The binder covered a mixed surface on an RNA-binding S4 domain-containing protein from Arcanobacterium: a largely hydrophobic patch where a helix met neighbouring strands, bordered by acidic side chains and loops. All structures and outcomes described here were computational predictions, and none was tested experimentally.

Target sequence: MEECALRLPVKLGQFLKIVNWAESGGEARALIQSGAVEVNGAPEIRHSHQLQEGDVVALKAENGMPAAAIDTYRLVAQ

Starting minibinder, 69 residues: MTVREMLALMRKYKEIMERLAARGEDGTGTIPYIRAKILFRVLAKKVAEALAEGRATEEEREIFERLTQ

The predicted pose of the binder on its target:
């Protein structure tokens, strides 16, 4: 599992921009609201959710595949 | 996830984007469209990495080129 070292805490929406899953706040909100982002194995739909050290954040594929993450990070404090 | 699986997802998301854009709903502003765009983009980066590392077949490279051109 890949690690992401960053200053914590960080809002989920900001994290998506940091790791280049989203290019803007609008994209981040839409992606989160779509249910494609999981925190610690559960969908998180709140853009302002605060992430902590040790959290696992995954970007999930939809249909046709076992529920496999496209991309996953474990957060570590800088 | 294999390169072939990532390419299949990219094709699916490209088709979703094309279908939604054709509806004239401002196309690019809907949550399903934005989701498909982001997932296509993330998968494209991962396939490009696999190609650079020699982890894809020539057929897979050709599929990738068509999807991203």
């Amino acid at each position: 599992m890949e690690e992401c070292a960053l200053r914590l805490p960080v809002k989920l929406g900001q994290f998506l921009k940091i790791v280049n899953w989203a290019e803007s706040g609008g994209e981040a909100r839409a992606l989160i609201q779509s249910g494609a982002v999981e925190v610690n194995g559960a969908p998180e739909i709140r853009h302002s959710h605060q992430l902590q050290e040790g959290d696992v954040v995954a970007l999930k594929a939809e249909n046709g595949m076992p529920a496999a993450a496209i991309d996953t990070y474990r957060l570590v404090a800088q | 996830m294999t390169v072939r699986e990532m390419l299949a997802l990219m094709r699916k998301y490209k088709e979703i984007m094309e279908r939604l854009a054709a509806r004239g709903e401002d196309g690019t502003g809907t949550i399903p469209y934005i989701r498909a765009k982001i997932l296509f983009r993330v998968l494209a980066k991962k396939v490009a990495e696999a190609l650079a590392e020699g982890r894809a077949t020539e057929e897979e490279r050709e599929i990738f080129e068509r999807l991203t051109q």

The starting design used mainly its third helix. Binder Ile38, Leu39, Val42 and Leu43 covered target Trp21, Leu31, Leu59 and Ile70, while binder Lys37, Arg41 and Lys46 formed salt bridges along the target's acidic rim of Glu23, Glu27 and Asp71. Each trial was made from and compared with the parent, the best design up to that point. Residues below belong to the binder unless assigned to the target.

## Trial 1: I16T

I16T outperformed the parent in silico and was carried forward. Neither isoleucine nor the smaller, more polar threonine made a persistent target contact from this helix 1 position, so the contacts did not explain the gain.

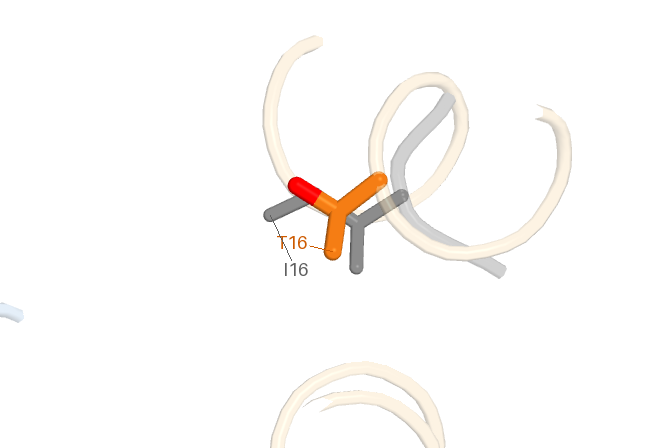
I16T, with the old side chain gray and the new one orange; target residues, blue in close-ups, are too distant to appear here. These views use one predicted model apiece and draw its polar contacts as dashes; only those that persist from model to model count as bonds in the text.

## Trial 2: L39F

With L39F, in helix 3, the design underperformed the parent by a wide margin. Phenylalanine kept leucine's contacts with target Leu59 and Ile70 and added target Ala36 and Ala61. However, Leu9 lost its packing against target Ala61, and Tyr13 and Arg35 lost their hydrogen bonds to that residue's backbone. The bulkier ring may have crowded the target loop away from these partners.

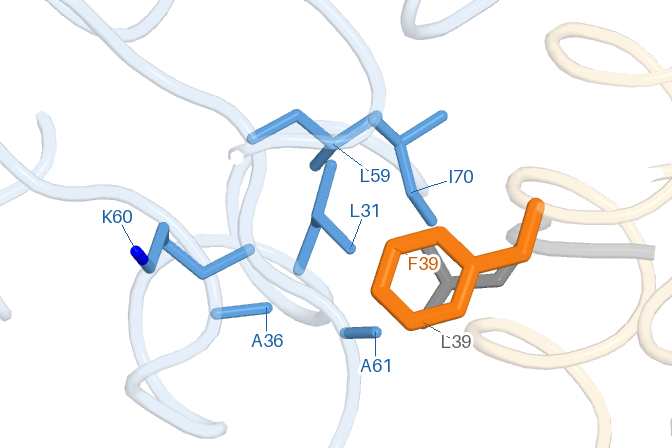
L39F with target Leu31, Ala36, Leu59, Ala61 and Ile70.

## Trial 3: R35Y, L39N and K46Y

Together, R35Y, L39N and K46Y greatly underperformed in silico, and the binder could not be placed reliably. In the parent, Arg35 had contacted target Ser34 and Ala61, Leu39 had rested on the hydrophobic patch, and Lys46 had paired with target Asp71. Removing positive charges and putting an amide on a nonpolar surface were both plausible costs, but their effects were not separated.

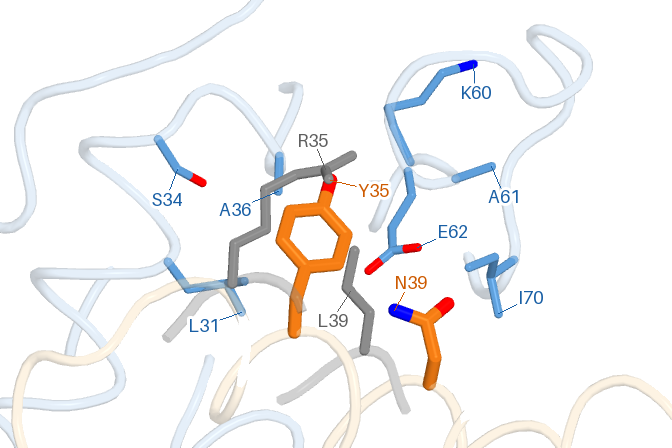
R35Y and L39N with target Leu31, Ser34, Ala61 and Ile70.

## Trial 4: Y13A, I38V and L43K

The variant carrying Y13A, I38V and L43K underperformed the parent severely. Ala13 could not make tyrosine's hydrogen bond to target Ala61, and charged Lys43 only grazed target Ile70, where leucine had packed. The binder shifted, moving position 38 from target Glu27 and Leu31 to target Trp21 and Leu59. No single edit could be blamed for the rearrangement.

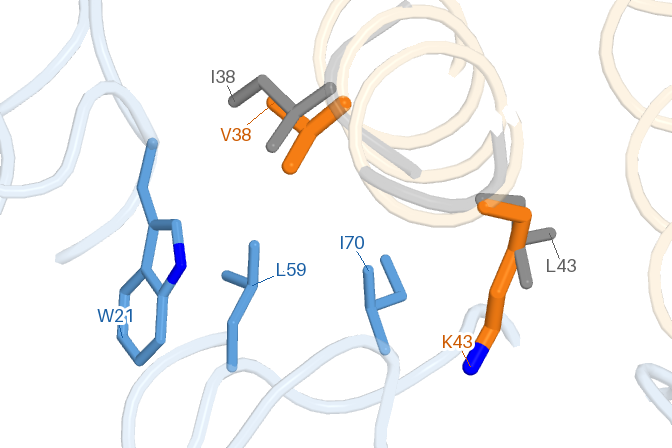
I38V and L43K with target Trp21, Leu59 and Ile70, the old binder superimposed on the new pose.

## Trial 5: K12A, P32E and R35A

K12A, P32E and R35A left the design level with the parent, which was retained. Ala12 gave up a salt bridge to target Glu62, Ala35 gave up the hydrogen bond to target Ala61, and position 32 had no lasting target contact before or after. These polar interactions appeared dispensable, although replacing a helical proline could have offset a loss.

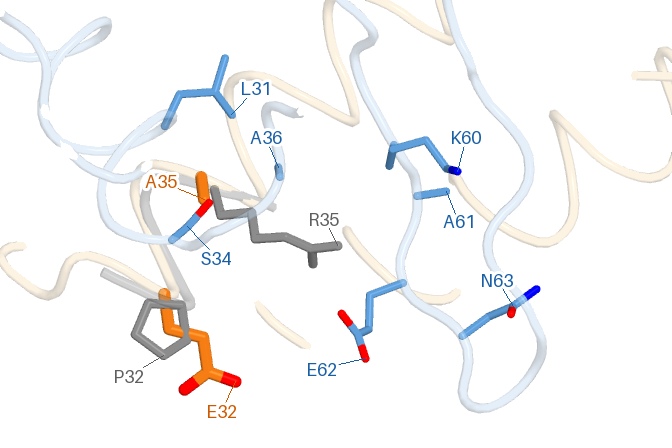
R35A and P32E with target Leu31, Ser34, Ala61 and Glu62.

## Trial 6: R41A

The single edit R41A underperformed heavily in silico. Arg41, in helix 3, had lain against target Glu23 and formed salt bridges with target Glu23 and Glu27. With alanine, no dependable binding pose emerged, suggesting that the long, positive side chain anchored the helix at this acidic site.

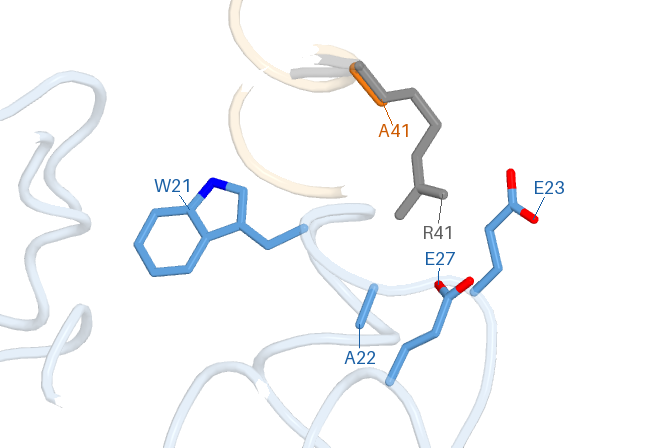
R41A with target Trp21, Ala22, Glu23 and Glu27.

## Trial 7: R35A

On its own, R35A performed about as well as the parent and was not adopted. Alanine only brushed target Leu31 and Ser34 and lacked arginine's hydrogen bond to target Ala61. Tyr13 switched its backbone partner from target Ala61 to target Glu62, which may have preserved a hold on that loop.

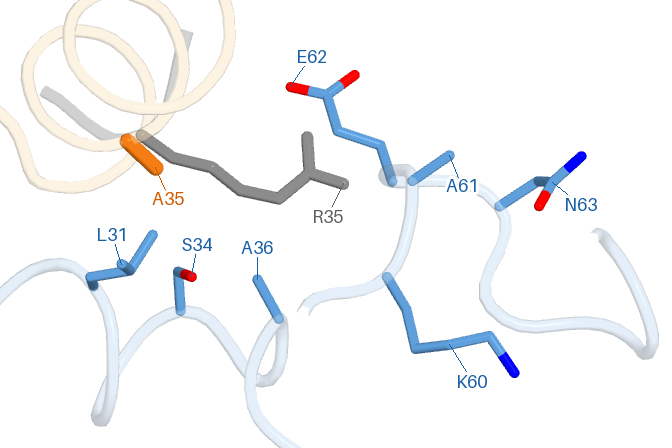
R35A with target Leu31, Ser34, Ala61 and Glu62.

## Trial 8: R41H

R41H underperformed the parent by a large margin. Histidine made no stable target contact, and the salt bridges to target Glu23 and Glu27 disappeared. Being shorter than arginine and mostly uncharged at neutral pH, it probably lacked both the reach and the charge for this site.

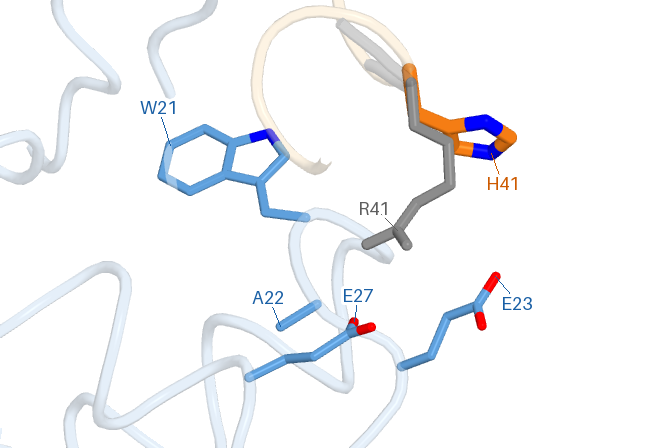
R41H with target Trp21, Ala22, Glu23 and Glu27.

## Trial 9: Y13G

The helix 1 edit Y13G underperformed in silico. It removed the hydrogen bond to the backbone of target Ala61 and supplied nothing in return. Glycine also tends to destabilize helices, so the cost may have reflected the binder's own fold as well as the lost contact.

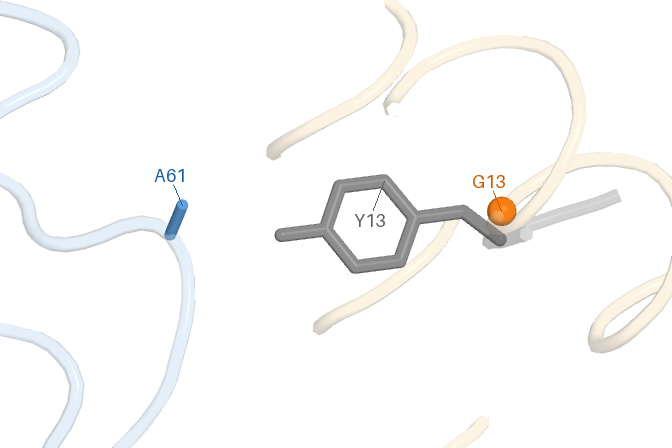
Y13G with target Ala61.

## Trial 10: L9Y, R35A and I38V

Combined, L9Y, R35A and I38V outperformed the parent in silico, and all three joined I16T in the new parent. Leu9, in helix 1, had touched target Ala61; Tyr9 also reached target Glu62 and Ala68 and hydrogen-bonded to that glutamate. Val38 kept isoleucine's contacts with target Glu27 and Leu31, Ala35 made only glancing contact, and Lys12 lost its salt bridge to target Glu62. Since R35A alone had been neutral, tyrosine's wider coverage was a plausible source of the gain, but it was not isolated from the other edits.

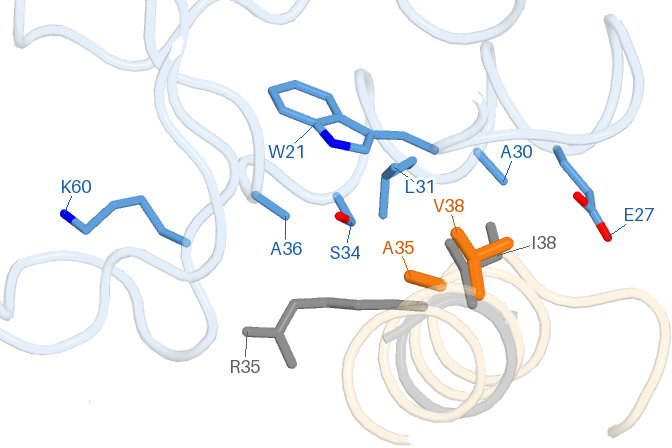
R35A and I38V with target Trp21, Glu27, Ala30, Leu31 and Ser34.

## Trial 11: I34W

After I34W, the design greatly underperformed its new parent. Isoleucine, in helix 3, had fitted against Glu27 and Ala30 on the target helix. Tryptophan instead met target Gly26 and Glu27, suggesting that the indole was too large for the original seat.

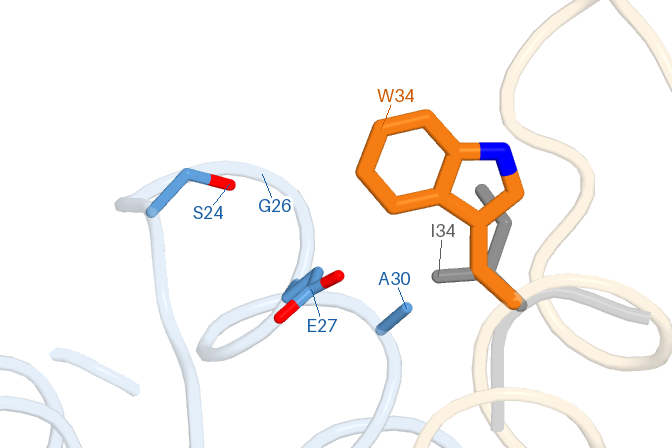
I34W with target Ser24, Gly26, Glu27 and Ala30.

## Trial 12: L39V

L39V roughly matched the parent in silico, and leucine stayed. Leu39 had packed against target Leu31, Ala36 and Leu59, whereas valine only skimmed the patch. Ala35 settled against target Leu31, perhaps compensating. The position seemed to tolerate a smaller aliphatic side chain.

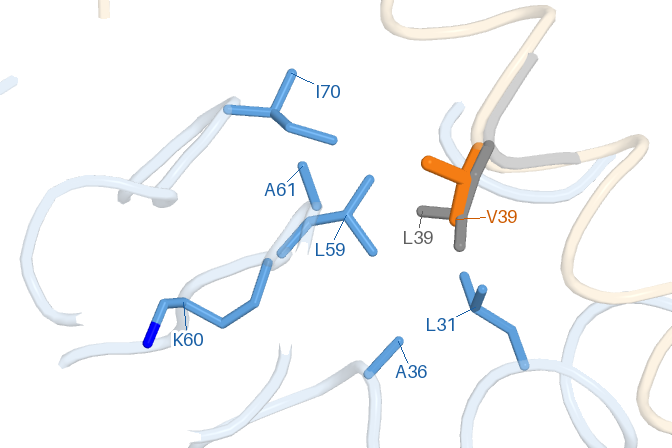
L39V with target Leu31, Ala36, Leu59 and Ile70.

## Trial 13: K12V, A35R and R41K

The set K12V, A35R and R41K performed on a par with the parent and was not kept. Lys41 preserved the salt bridges to target Glu23 and Glu27, consistent with a need for charge and reach that either lysine or arginine could meet. Arg35 hydrogen-bonded to target Ala61 and Asn63, but Tyr9 and Ile34 lost some packing. Position 12 remained without a regular target partner.

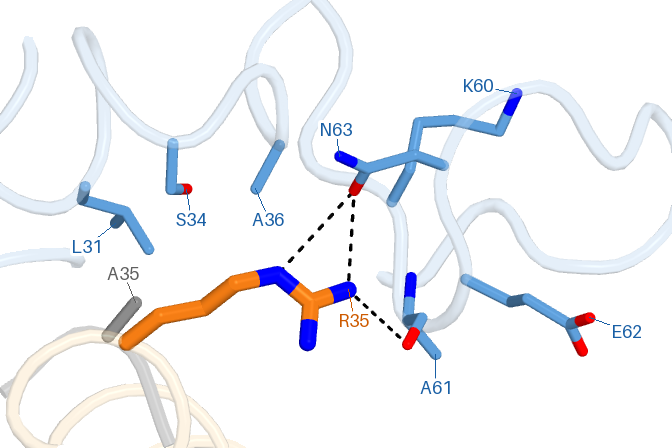
A35R with target Ser34, Ala61, Glu62 and Asn63.

## Trial 14: Y9R, V38W and K46R

With Y9R, V38W and K46R, the design underperformed sharply in silico. Its placement was too uncertain to assign new contacts. The edits replaced the ring lying on the target loop, the small side chain against target Glu27 and Leu31, and the lysine paired with target Asp71. Crowding by Trp38 was one possible cause, though the other edits could have contributed.

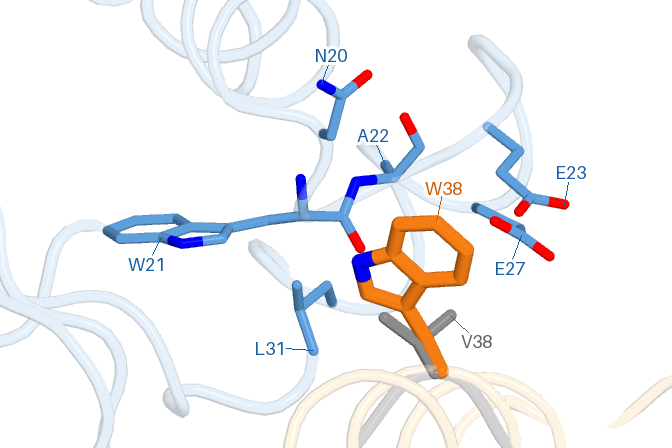
V38W with target Trp21, Glu23, Glu27 and Leu31, the variant superimposed on the parent's pose.

## Trial 15: Y9F

Y9F made no appreciable difference in silico, so tyrosine remained. Phenylalanine still lay against target Ala61 and Glu62 but lost the hydrogen bond to the latter and the contact with target Ala68. Any benefit of Tyr9 therefore probably came more from its ring than from its hydroxyl.

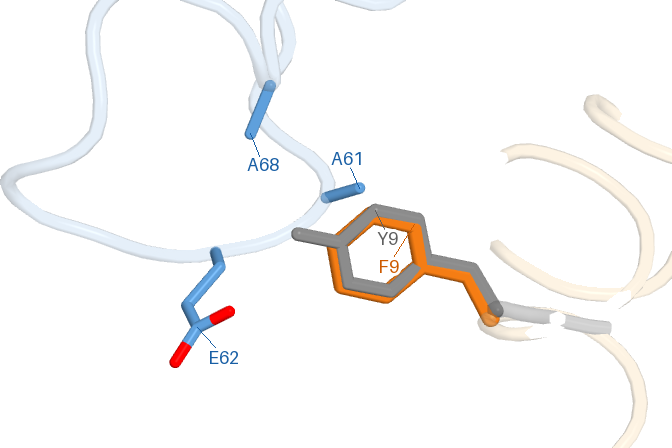
Y9F with target Ala61, Glu62 and Ala68.

## Trial 16: I34V, A35L and K45Q

The helix 3 edits I34V, A35L and K45Q together underperformed the parent. Val34 retained contact with target Glu27 and Ala30, and Leu35 packed against target Leu31 and Ser34, but Ile31 came away from target Gln33 and Ser34. Gln45 lost lysine's charge and its marginal contact with target Glu23. Either altered packing or reduced attraction to the acidic rim might have been responsible.

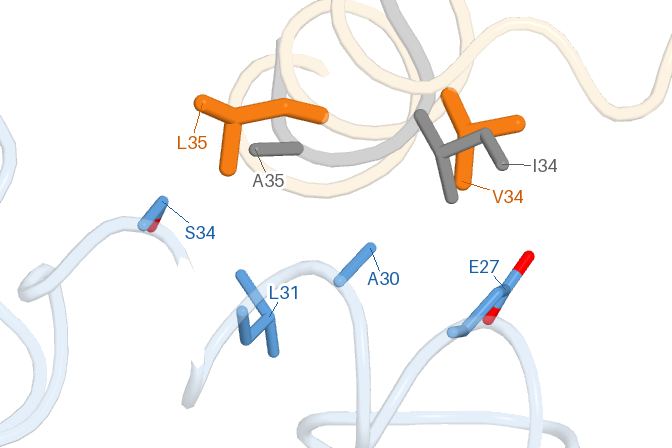
I34V and A35L with target Glu27, Ala30, Leu31 and Ser34.

## Trial 17: L39F

Repeated on the current parent, L39F again underperformed by a wide margin. The ring added target Ala61 and Ile70 to leucine's contacts, while Tyr9 lost its packing on target Ala61 and its hydrogen bond to target Glu62. New contacts from Met1 and Tyr9 to target Met65 evidently did not compensate. As in trial 2, extra bulk appeared to disturb the hold of helix 1 on the target loop.

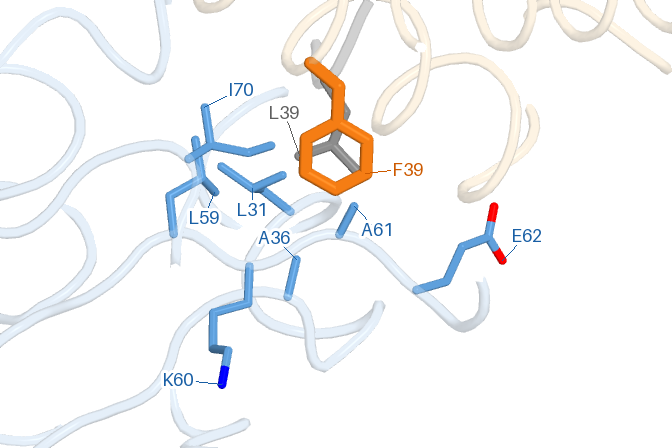
L39F with target Leu31, Ala36, Leu59, Ala61, Glu62 and Ile70.

## Final design and target preferences

The best design came from trial 10. It carried L9Y, I16T, R35A and I38V, far outperformed the starting design in silico, and had a confidently predicted interface.

Final sequence: MTVREMLAYMRKYKETMERLAARGEDGTGTIPYIAAKVLFRVLAKKVAEALAEGRATEEEREIFERLTQ

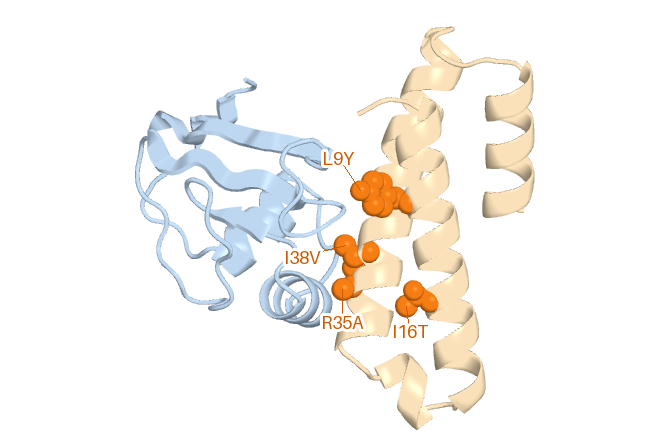
The final complex, with the target pale blue, the binder pale orange and side chains that differ from the start as orange spheres.

The predictions favored a helix that laid aliphatic side chains at positions 31, 34, 38, 39, 42 and 43 across the target's helix and hydrophobic patch, with positive residues at 37, 41 and 46 facing the acidic rim. Among these charges, the evidence was clearest at position 41, where arginine, or lysine in one combined trial, bridged target Glu23 and Glu27. On helix 1, the favored design presented an aromatic ring at 9 and tyrosine at 13 to the loop around target Ala61 and Glu62. Threonine was preferred to isoleucine at 16 for reasons that remained unclear, and position 35 accepted alanine or arginine.

The predictions disfavored alanine or histidine at 41, glycine at 13, and large aromatic rings at 34 or 39, even when the ring itself touched more of the target. Polar residues at 39 or 43 and tryptophan at 38 were also suspect, though they were tested only alongside other edits.